The starting design is a nanobody directed at a Ca2+-binding EF-hand superfamily protein from Bacillales. It has no settled position on this target, since the model cannot place it with confidence. Every structure here, and every gain, loss or lack of change, is a computational estimate rather than a measurement.

Target sequence: MKIKKSKAERKRDRAILQQYHKKMTEDALNPLYEQFVKWKDGSLPYDELTDFIHQFHKHNQEIWKTFHYFDNEQLIFEAKKNN

Starting nanobody: QVQLQESGGGLVQAGGSLTLSCAVSGLIARFLSVGWFRQAPGKEREFVAAIGPHDGSTYYTDSVKGRFTISRDNAKNTVFLQMNSLKPEDTAVYYCAATNNWLNIRLSGPSEYDYWGQGTQVTVSS

Predicted structure:
């Protein structure tokens, strides 16, 4: 059986997913921002910062996979639980 | 919502072993760093060990190094604390905790962790 969503429901769902993706990405960026501050203040060596940037890239790839490969309904359900 | 539930606590003789489990629920569970803390009567909650979400990076307080091992099964969203060579001084309520500060697993302060379990009692008799 097909599940039909209205045009308005699809638009609302996209907005929910967009906000959840944004939240997960921004929460992941905050720890990296802290390392940039330490590097700028002289307490973190440049090579450690570049390693943290690499680790963030891997972390962000997993975030993108979540929003690309997970079922939209499962993600929307989870997004509503976290609002 | 992220929820954490500890299990595996109990009474064990000194020199014995015990495995604690922490089930982490929620879609974002696999992105979180998870730590174990413990609290003995009349003492502050203290850091035991932590594990990161990705590459198995771990961090331990000095008093448990070589005796305790933290591990993670991402398929089950479960974190384990294997406790070997237990001493009466290890007696405490053990808490698992989680933070979205995925990058720094050396966060040993309880205030750095956003999500907490209810705790499981470990008692080591002499």
């Amino acid at each position: 059986m097909k599940i039909k969503k209205s045009k308005a429901e699809r638009k609302r769902d996209r907005a929910i997913l967009q906000q959840y993706h944004k939240k997960m990405t921004e929460d992941a960026l905050n720890p990296l921002y802290e390392q940039f501050v330490k590097w700028k203040d002289g307490s973190l060596p440049y090579d450690e910062l570049t390693d943290f940037i690499h680790q963030f890239h891997k972390h962000n790839q997993e975030i993108w996979k979540t929003f690309h490969y997970f079922d939209n309904e499962q993600l929307i359900f989870e997004a509503k639980k976290n609002n | 919502q992220v929820q954490l539930q500890e299990s595996g606590g109990g009474l064990v003789q000194a020199g014995g072993s015990l495995t604690l489990s922490c089930a982490v629920s929620g879609l974002i569970a696999r992105f979180l760093s998870v730590g174990w803390f413990r609290q003995a009567p009349g003492k502050e909650r203290e850091f035991v060990a932590a594990i990161g979400p990705h590459d198995g990076s771990t961090y331990y307080t000095d008093s448990v190094k070589g005796r305790f091992t933290i591990s993670r099964d991402n398929a089950k969203n479960t974190v384990f604390l294997q406790m070997n060579s237990l001493k009466p001084e290890d007696t405490a309520v053990y808490y698992c905790a989680a933070t979205n500060n995925w990058l720094n697993i050396r966060l040993s302060g309880p205030s750095e962790y956003d999500y907490w379990g209810q705790g499981t009692q470990v008692t080591v008799s002499s």

Residues are numbered sequentially along each chain, not by an antibody scheme. All replacements are in the nanobody. Each mutant is made from, and compared with, the best design so far, called the incumbent.

## Mutant 1: F31T and W102Y

With F31T in CDR1 and W102Y in CDR3, the nanobody is a better predicted binder. It now takes a defined position, with T31 resting against target H59. The ring of Y102 lies among target A28, Q55, F56 and H59, and the residue hydrogen-bonds to the backbone of A28. Tyrosine plausibly suits this site by combining a flat packing surface with a polar tip, but the credit cannot be divided between the replacements. Both are carried forward.

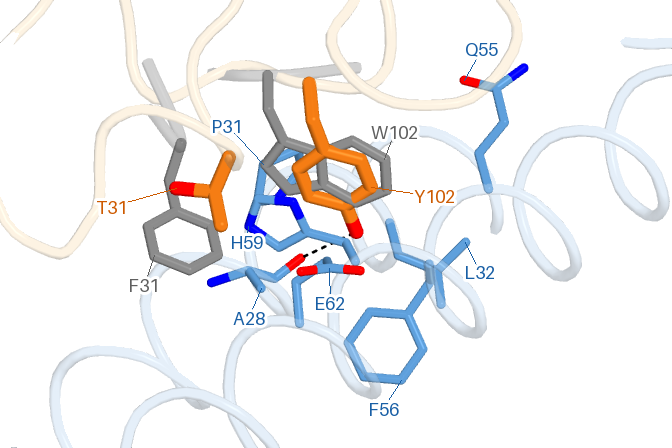
W102Y and F31T near target A28, Q55, F56 and H59, with old side chains in gray, new ones in orange and target residues in blue. Only one of the repeated predictions is pictured each time, with dashes for its possible hydrogen bonds; some don't hold up in repeat predictions, and the text doesn't count them.

## Mutant 2: I28V, D55N and Y102R

Combining I28V in CDR1, D55N in CDR2 and Y102R makes binding far less likely, by the model. No reliable placement remains. In the incumbent, I28 touches target M24, D55 grazes target Q55 and K58, and Y102 occupies its partly nonpolar site. Putting a flexible, charged arginine there is a plausible cause, although the other replacements may contribute. None is kept.

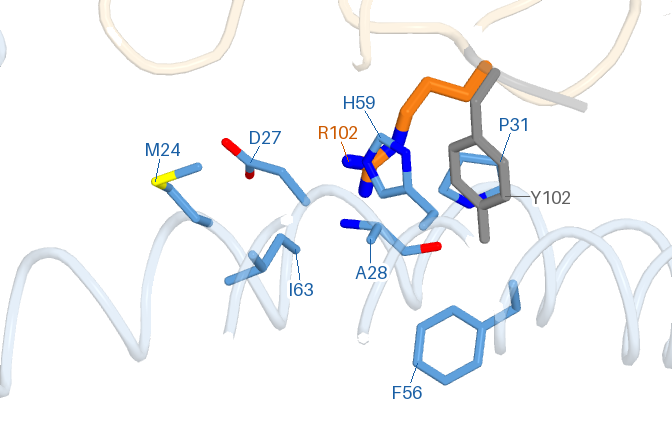
Y102R, with the mutant laid onto the incumbent's pose, near target A28, P31, F56 and H59.

## Mutant 3: I28M

I28M alone gives a better predicted binder. Where isoleucine reaches only target M24, methionine also lies against target E62, I63 and T66. Its longer, unbranched side chain probably extends across surface that isoleucine cannot cover. Next door, binder L27 trades contact with target Q74 for target Y20. This mutant becomes the incumbent.

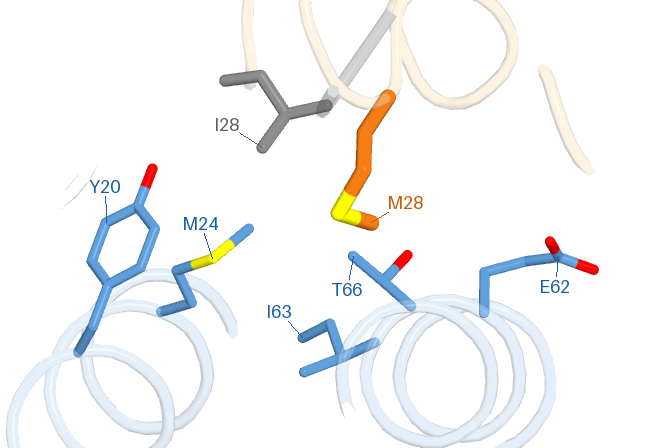
I28M beside target M24, E62, I63 and T66.

## Mutant 4: I105K

The CDR3 replacement I105K leaves the nanobody less likely to bind, by the model. Lysine preserves isoleucine's contact with target F52 and adds a salt bridge to target D51. However, hydrogen bonds disappear between binder H54 and target H59, and between the backbone of binder N104 and target Q55. The new charge pair apparently does not repay these disturbances, and I105 stays.

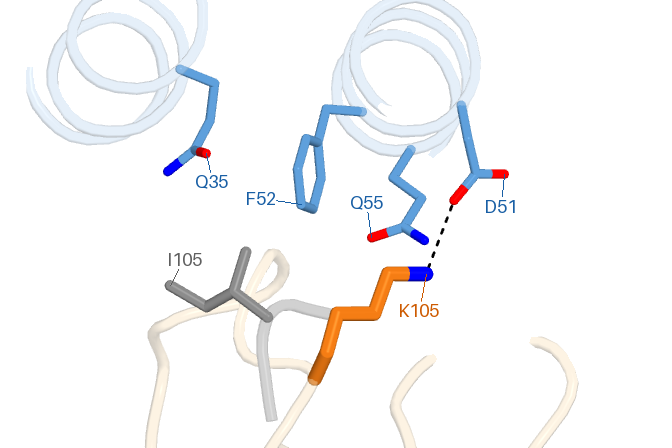
I105K near target D51, F52 and Q55.

## Mutant 5: D55T, Y102F and I105P

Together, D55T, Y102F and I105P produce a poorer predicted binder. T55 meets target Q55 more fully than aspartate does. Phenylalanine retains most of tyrosine's packing but, lacking the hydroxyl, loses the hydrogen bond to target A28, along with the contact to target P31. Proline gives up target F52, and the backbone of neighboring binder N104 no longer bonds to target Q55. Any of these losses could matter, and the incumbent stands.

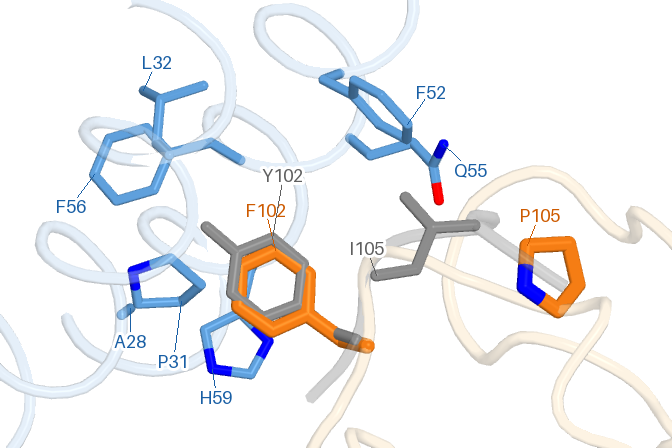
Y102F and I105P with target A28, P31, F52, Q55 and F56.

## Mutant 6: L27N

After L27N in CDR1, the model rates binding as far less likely. Leucine nestles among target Y20, F70, L75 and E78, whereas the asparagine mutant cannot be positioned reliably. The two side chains are similar in size, which suggests that this largely hydrophobic patch needs a nonpolar partner. L27 is retained.

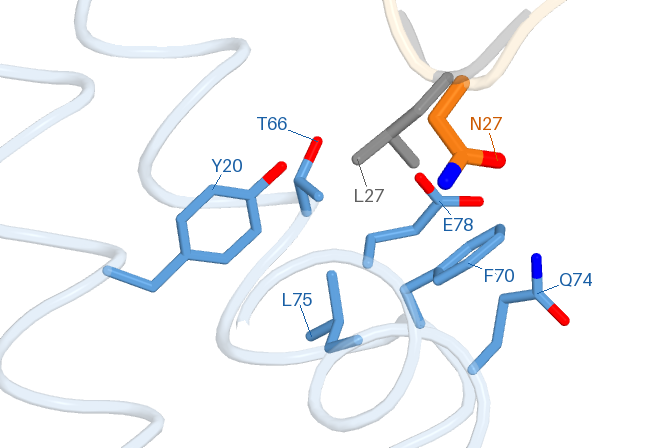
L27N, with the mutant superimposed on the incumbent's pose, among target Y20, F70, L75 and E78.

## Mutant 7: H54Y

In CDR2, H54Y yields a better predicted binder. Both histidine and tyrosine lie against target K58 and H59 and hydrogen-bond to H59, so the contacts alone do not explain the gain. The larger ring may simply cover the same surface more closely. Y54 joins the incumbent.

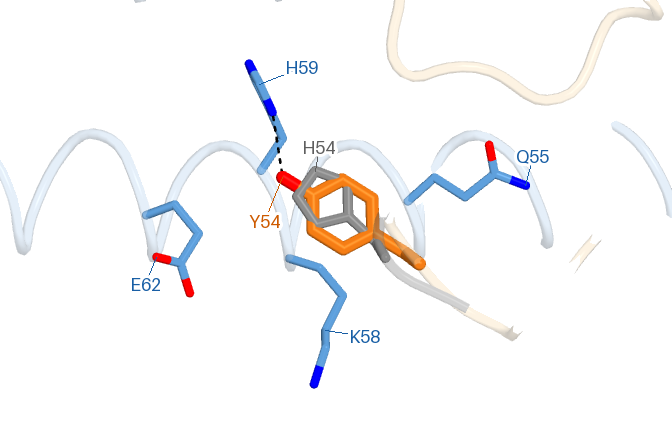
H54Y next to target K58 and H59.

## Mutant 8: R30Q

With R30Q in CDR1, the nanobody is about as likely to bind as before, by the model. Arginine's salt bridge to target E62 gives way to a hydrogen bond from glutamine. A neutral polar partner thus appears to serve about as well as a charged one. With no clear gain, R30 remains.

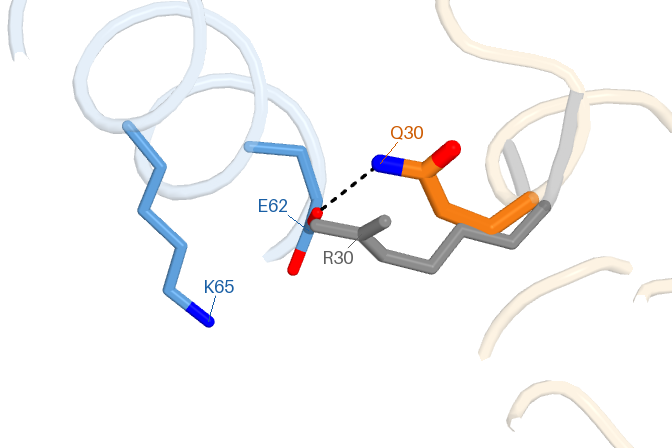
R30Q near target E62 and K65.

## Mutant 9: Y102D

Y102D makes a far poorer predicted binder. The model no longer finds a convincing arrangement for the complex. Aspartate is probably too short to replace tyrosine's bond to target A28 or its packing against target P31, Q55, F56 and H59, and its charge would be costly to bury. This single replacement shows how much the prediction depends on position 102, where tyrosine stays.

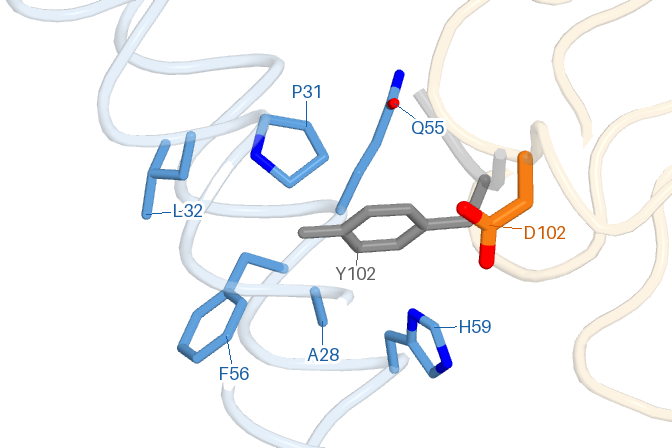
Y102D with target A28, P31, Q55, F56 and H59.

## Mutant 10: L27F, Y54W and Y102M

The combination of L27F, Y54W and Y102M is far less likely to bind, by the model. Its placement is too uncertain for new contacts to be read. Bulkier rings might crowd the leucine site by target F70 and L75 or the tyrosine site by target K58 and H59, while methionine lacks the ring and hydroxyl of Y102. These possibilities cannot be separated, and all the replacements are discarded.

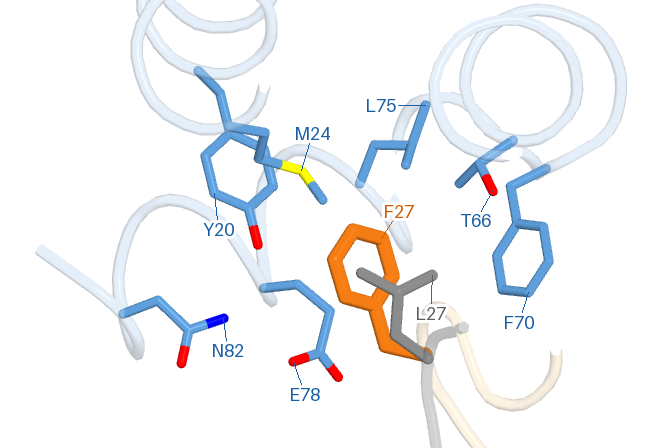
L27F amid target Y20, F70, L75 and E78.

## Mutant 11: Y54V

Y54V results in a much poorer predicted binder. The nanobody again lacks a dependable position. Short, branched valine cannot make tyrosine's hydrogen bond to target H59 and presumably covers less of target K58 and H59. The incumbent is unchanged.

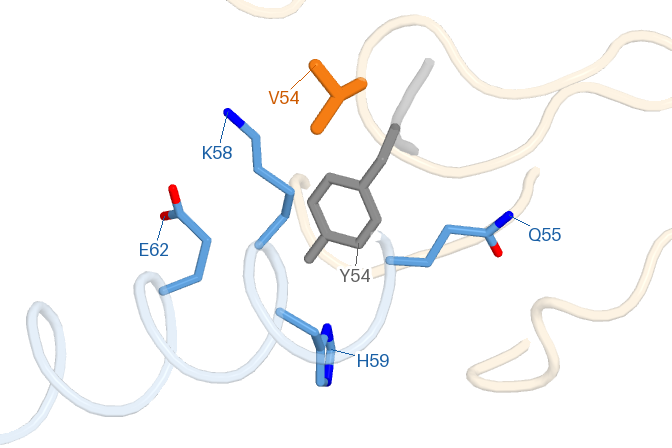
Y54V, with the mutant overlaid on the incumbent's pose, near target K58 and H59.

## Mutant 12: Y54A

By the model, Y54A makes binding much less likely. The complex can still be placed, but alanine touches target E62 instead of K58 and H59, and the hydrogen bond is gone. Binder M28 loses target E62, while binder L27 picks up target Q74. Taken with the histidine and valine results, this suggests that position 54 needs a ring able to hydrogen-bond. Y54 is kept.

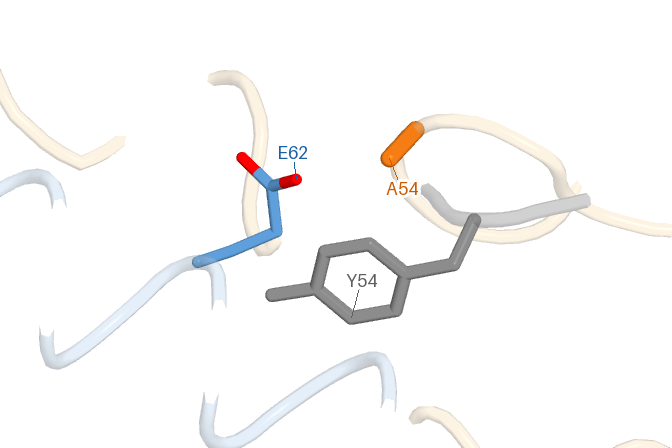
Y54A beside target E62, with the incumbent laid onto the mutant's pose.

## Mutant 13: I105N

The I105N mutant is a poorer predicted binder. Asparagine still touches target F52, and binder L103 even gains target Q35, so no lost contact accounts for the decline. As with lysine, a polar group may be a less suitable neighbor for the phenyl ring than a purely hydrocarbon side chain. The replacement is dropped.

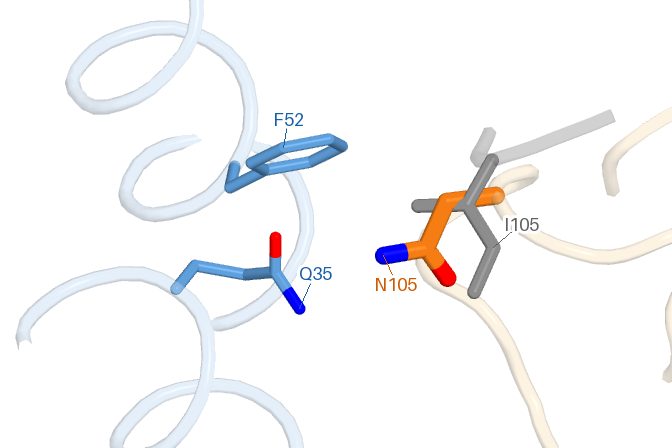
I105N near target Q35 and F52.

## Mutant 14: M28I, T31I and Y102F

Introducing M28I, T31I and Y102F gives a far poorer predicted binder. The model cannot settle on a binding position. The replacements shorten the side chain reaching target I63 and T66, remove the threonine hydroxyl beside target H59 and E62, and remove the tyrosine hydroxyl at the target A28 site. Their separate costs cannot be read from this mutant, and none is adopted.

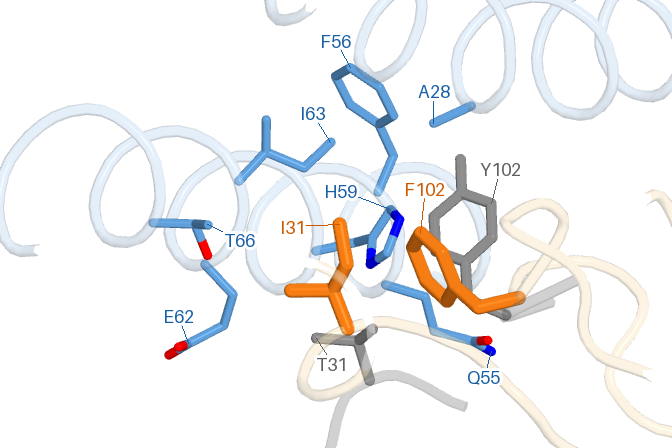
Y102F and T31I near target A28, F56, H59 and E62.

## Mutant 15: M28I

On its own, M28I makes the nanobody less likely to bind, by the model. Isoleucine only brushes target M24 and loses target E62, I63 and T66, although binder L27 gains target Q74. This mirrors mutant 3 and supports the inference that methionine's reach matters. The decline is smaller than in mutant 14, so T31I, Y102F or both probably add to the loss there. M28 stays.

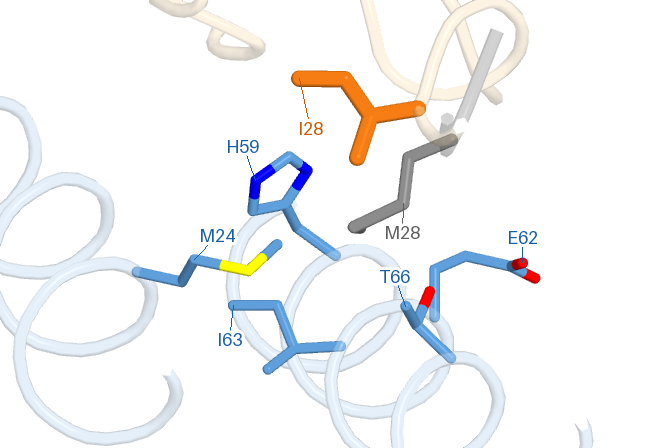
M28I with target M24, E62, I63 and T66.

## Mutant 16: G52S, I105V and D114N

With G52S in CDR2, and I105V and D114N in CDR3, the nanobody is a better predicted binder. Valine keeps the nonpolar contact with target F52, and binder N104 gains packing against target Q55. Positions 52 and 114 make no lasting target contact before or after, so any effect from them is probably indirect, perhaps through loop shape or charge. No single replacement can be credited, and all three are carried forward.

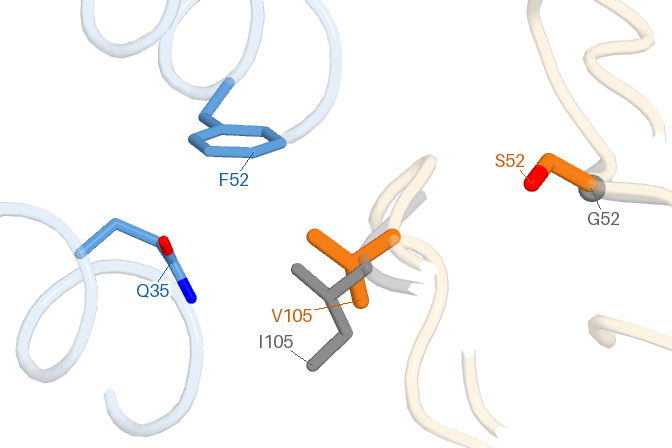
I105V and G52S, shown with target Q35 and F52.

## The final design

Mutant 16 is the best design overall, carrying I28M, F31T, G52S, H54Y, W102Y, I105V and D114N. It is a far better predicted binder than the start, although confidence in its modelled interface is only moderate.

Final sequence: QVQLQESGGGLVQAGGSLTLSCAVSGLMARTLSVGWFRQAPGKEREFVAAISPYDGSTYYTDSVKGRFTISRDNAKNTVFLQMNSLKPEDTAVYYCAATNNYLNVRLSGPSEYNYWGQGTQVTVSS

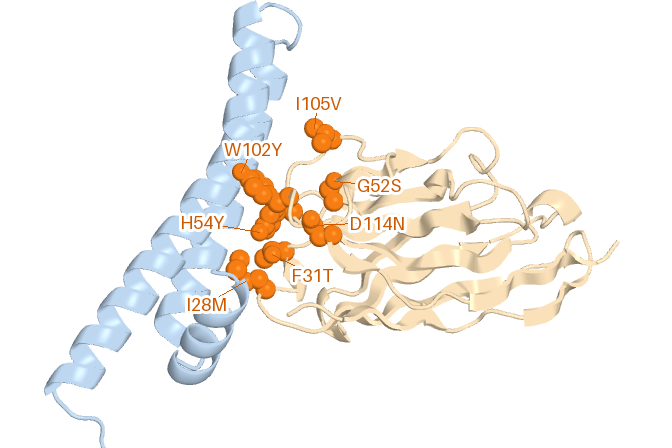
The whole final complex, with the target in pale blue, the nanobody in pale orange and side chains that differ from the start as orange spheres.

## What this target wants

On this mostly helical surface, the predictions favor tyrosine at binder position 102, bonding to the backbone of target A28 and lying against target F56 and H59. They favor another tyrosine at 54, against target K58 and H59. In CDR1, they favor leucine at 27 for the patch around target Y20, F70 and L75, and methionine at 28 to span target M24, I63 and T66. Position 105 does best with a branched hydrocarbon against target F52, and either arginine or glutamine at 30 can partner target E62.

Other modelled contacts are not tested singly. Binder T31 rests on target H59 and E62, binder L103 on target P31, Q35 and F52, binder N104 bonds to target D51 and Q55, and framework Q1 bonds to target E78 and K81. Binder D55 remains close to the like charge of target D51, a possible liability.

The predictions argue against polar replacements at 27 or 105, even one that adds a salt bridge, and against shortening 28, placing a small nonpolar residue at 54, or exchanging Y102 for a short, charged side chain.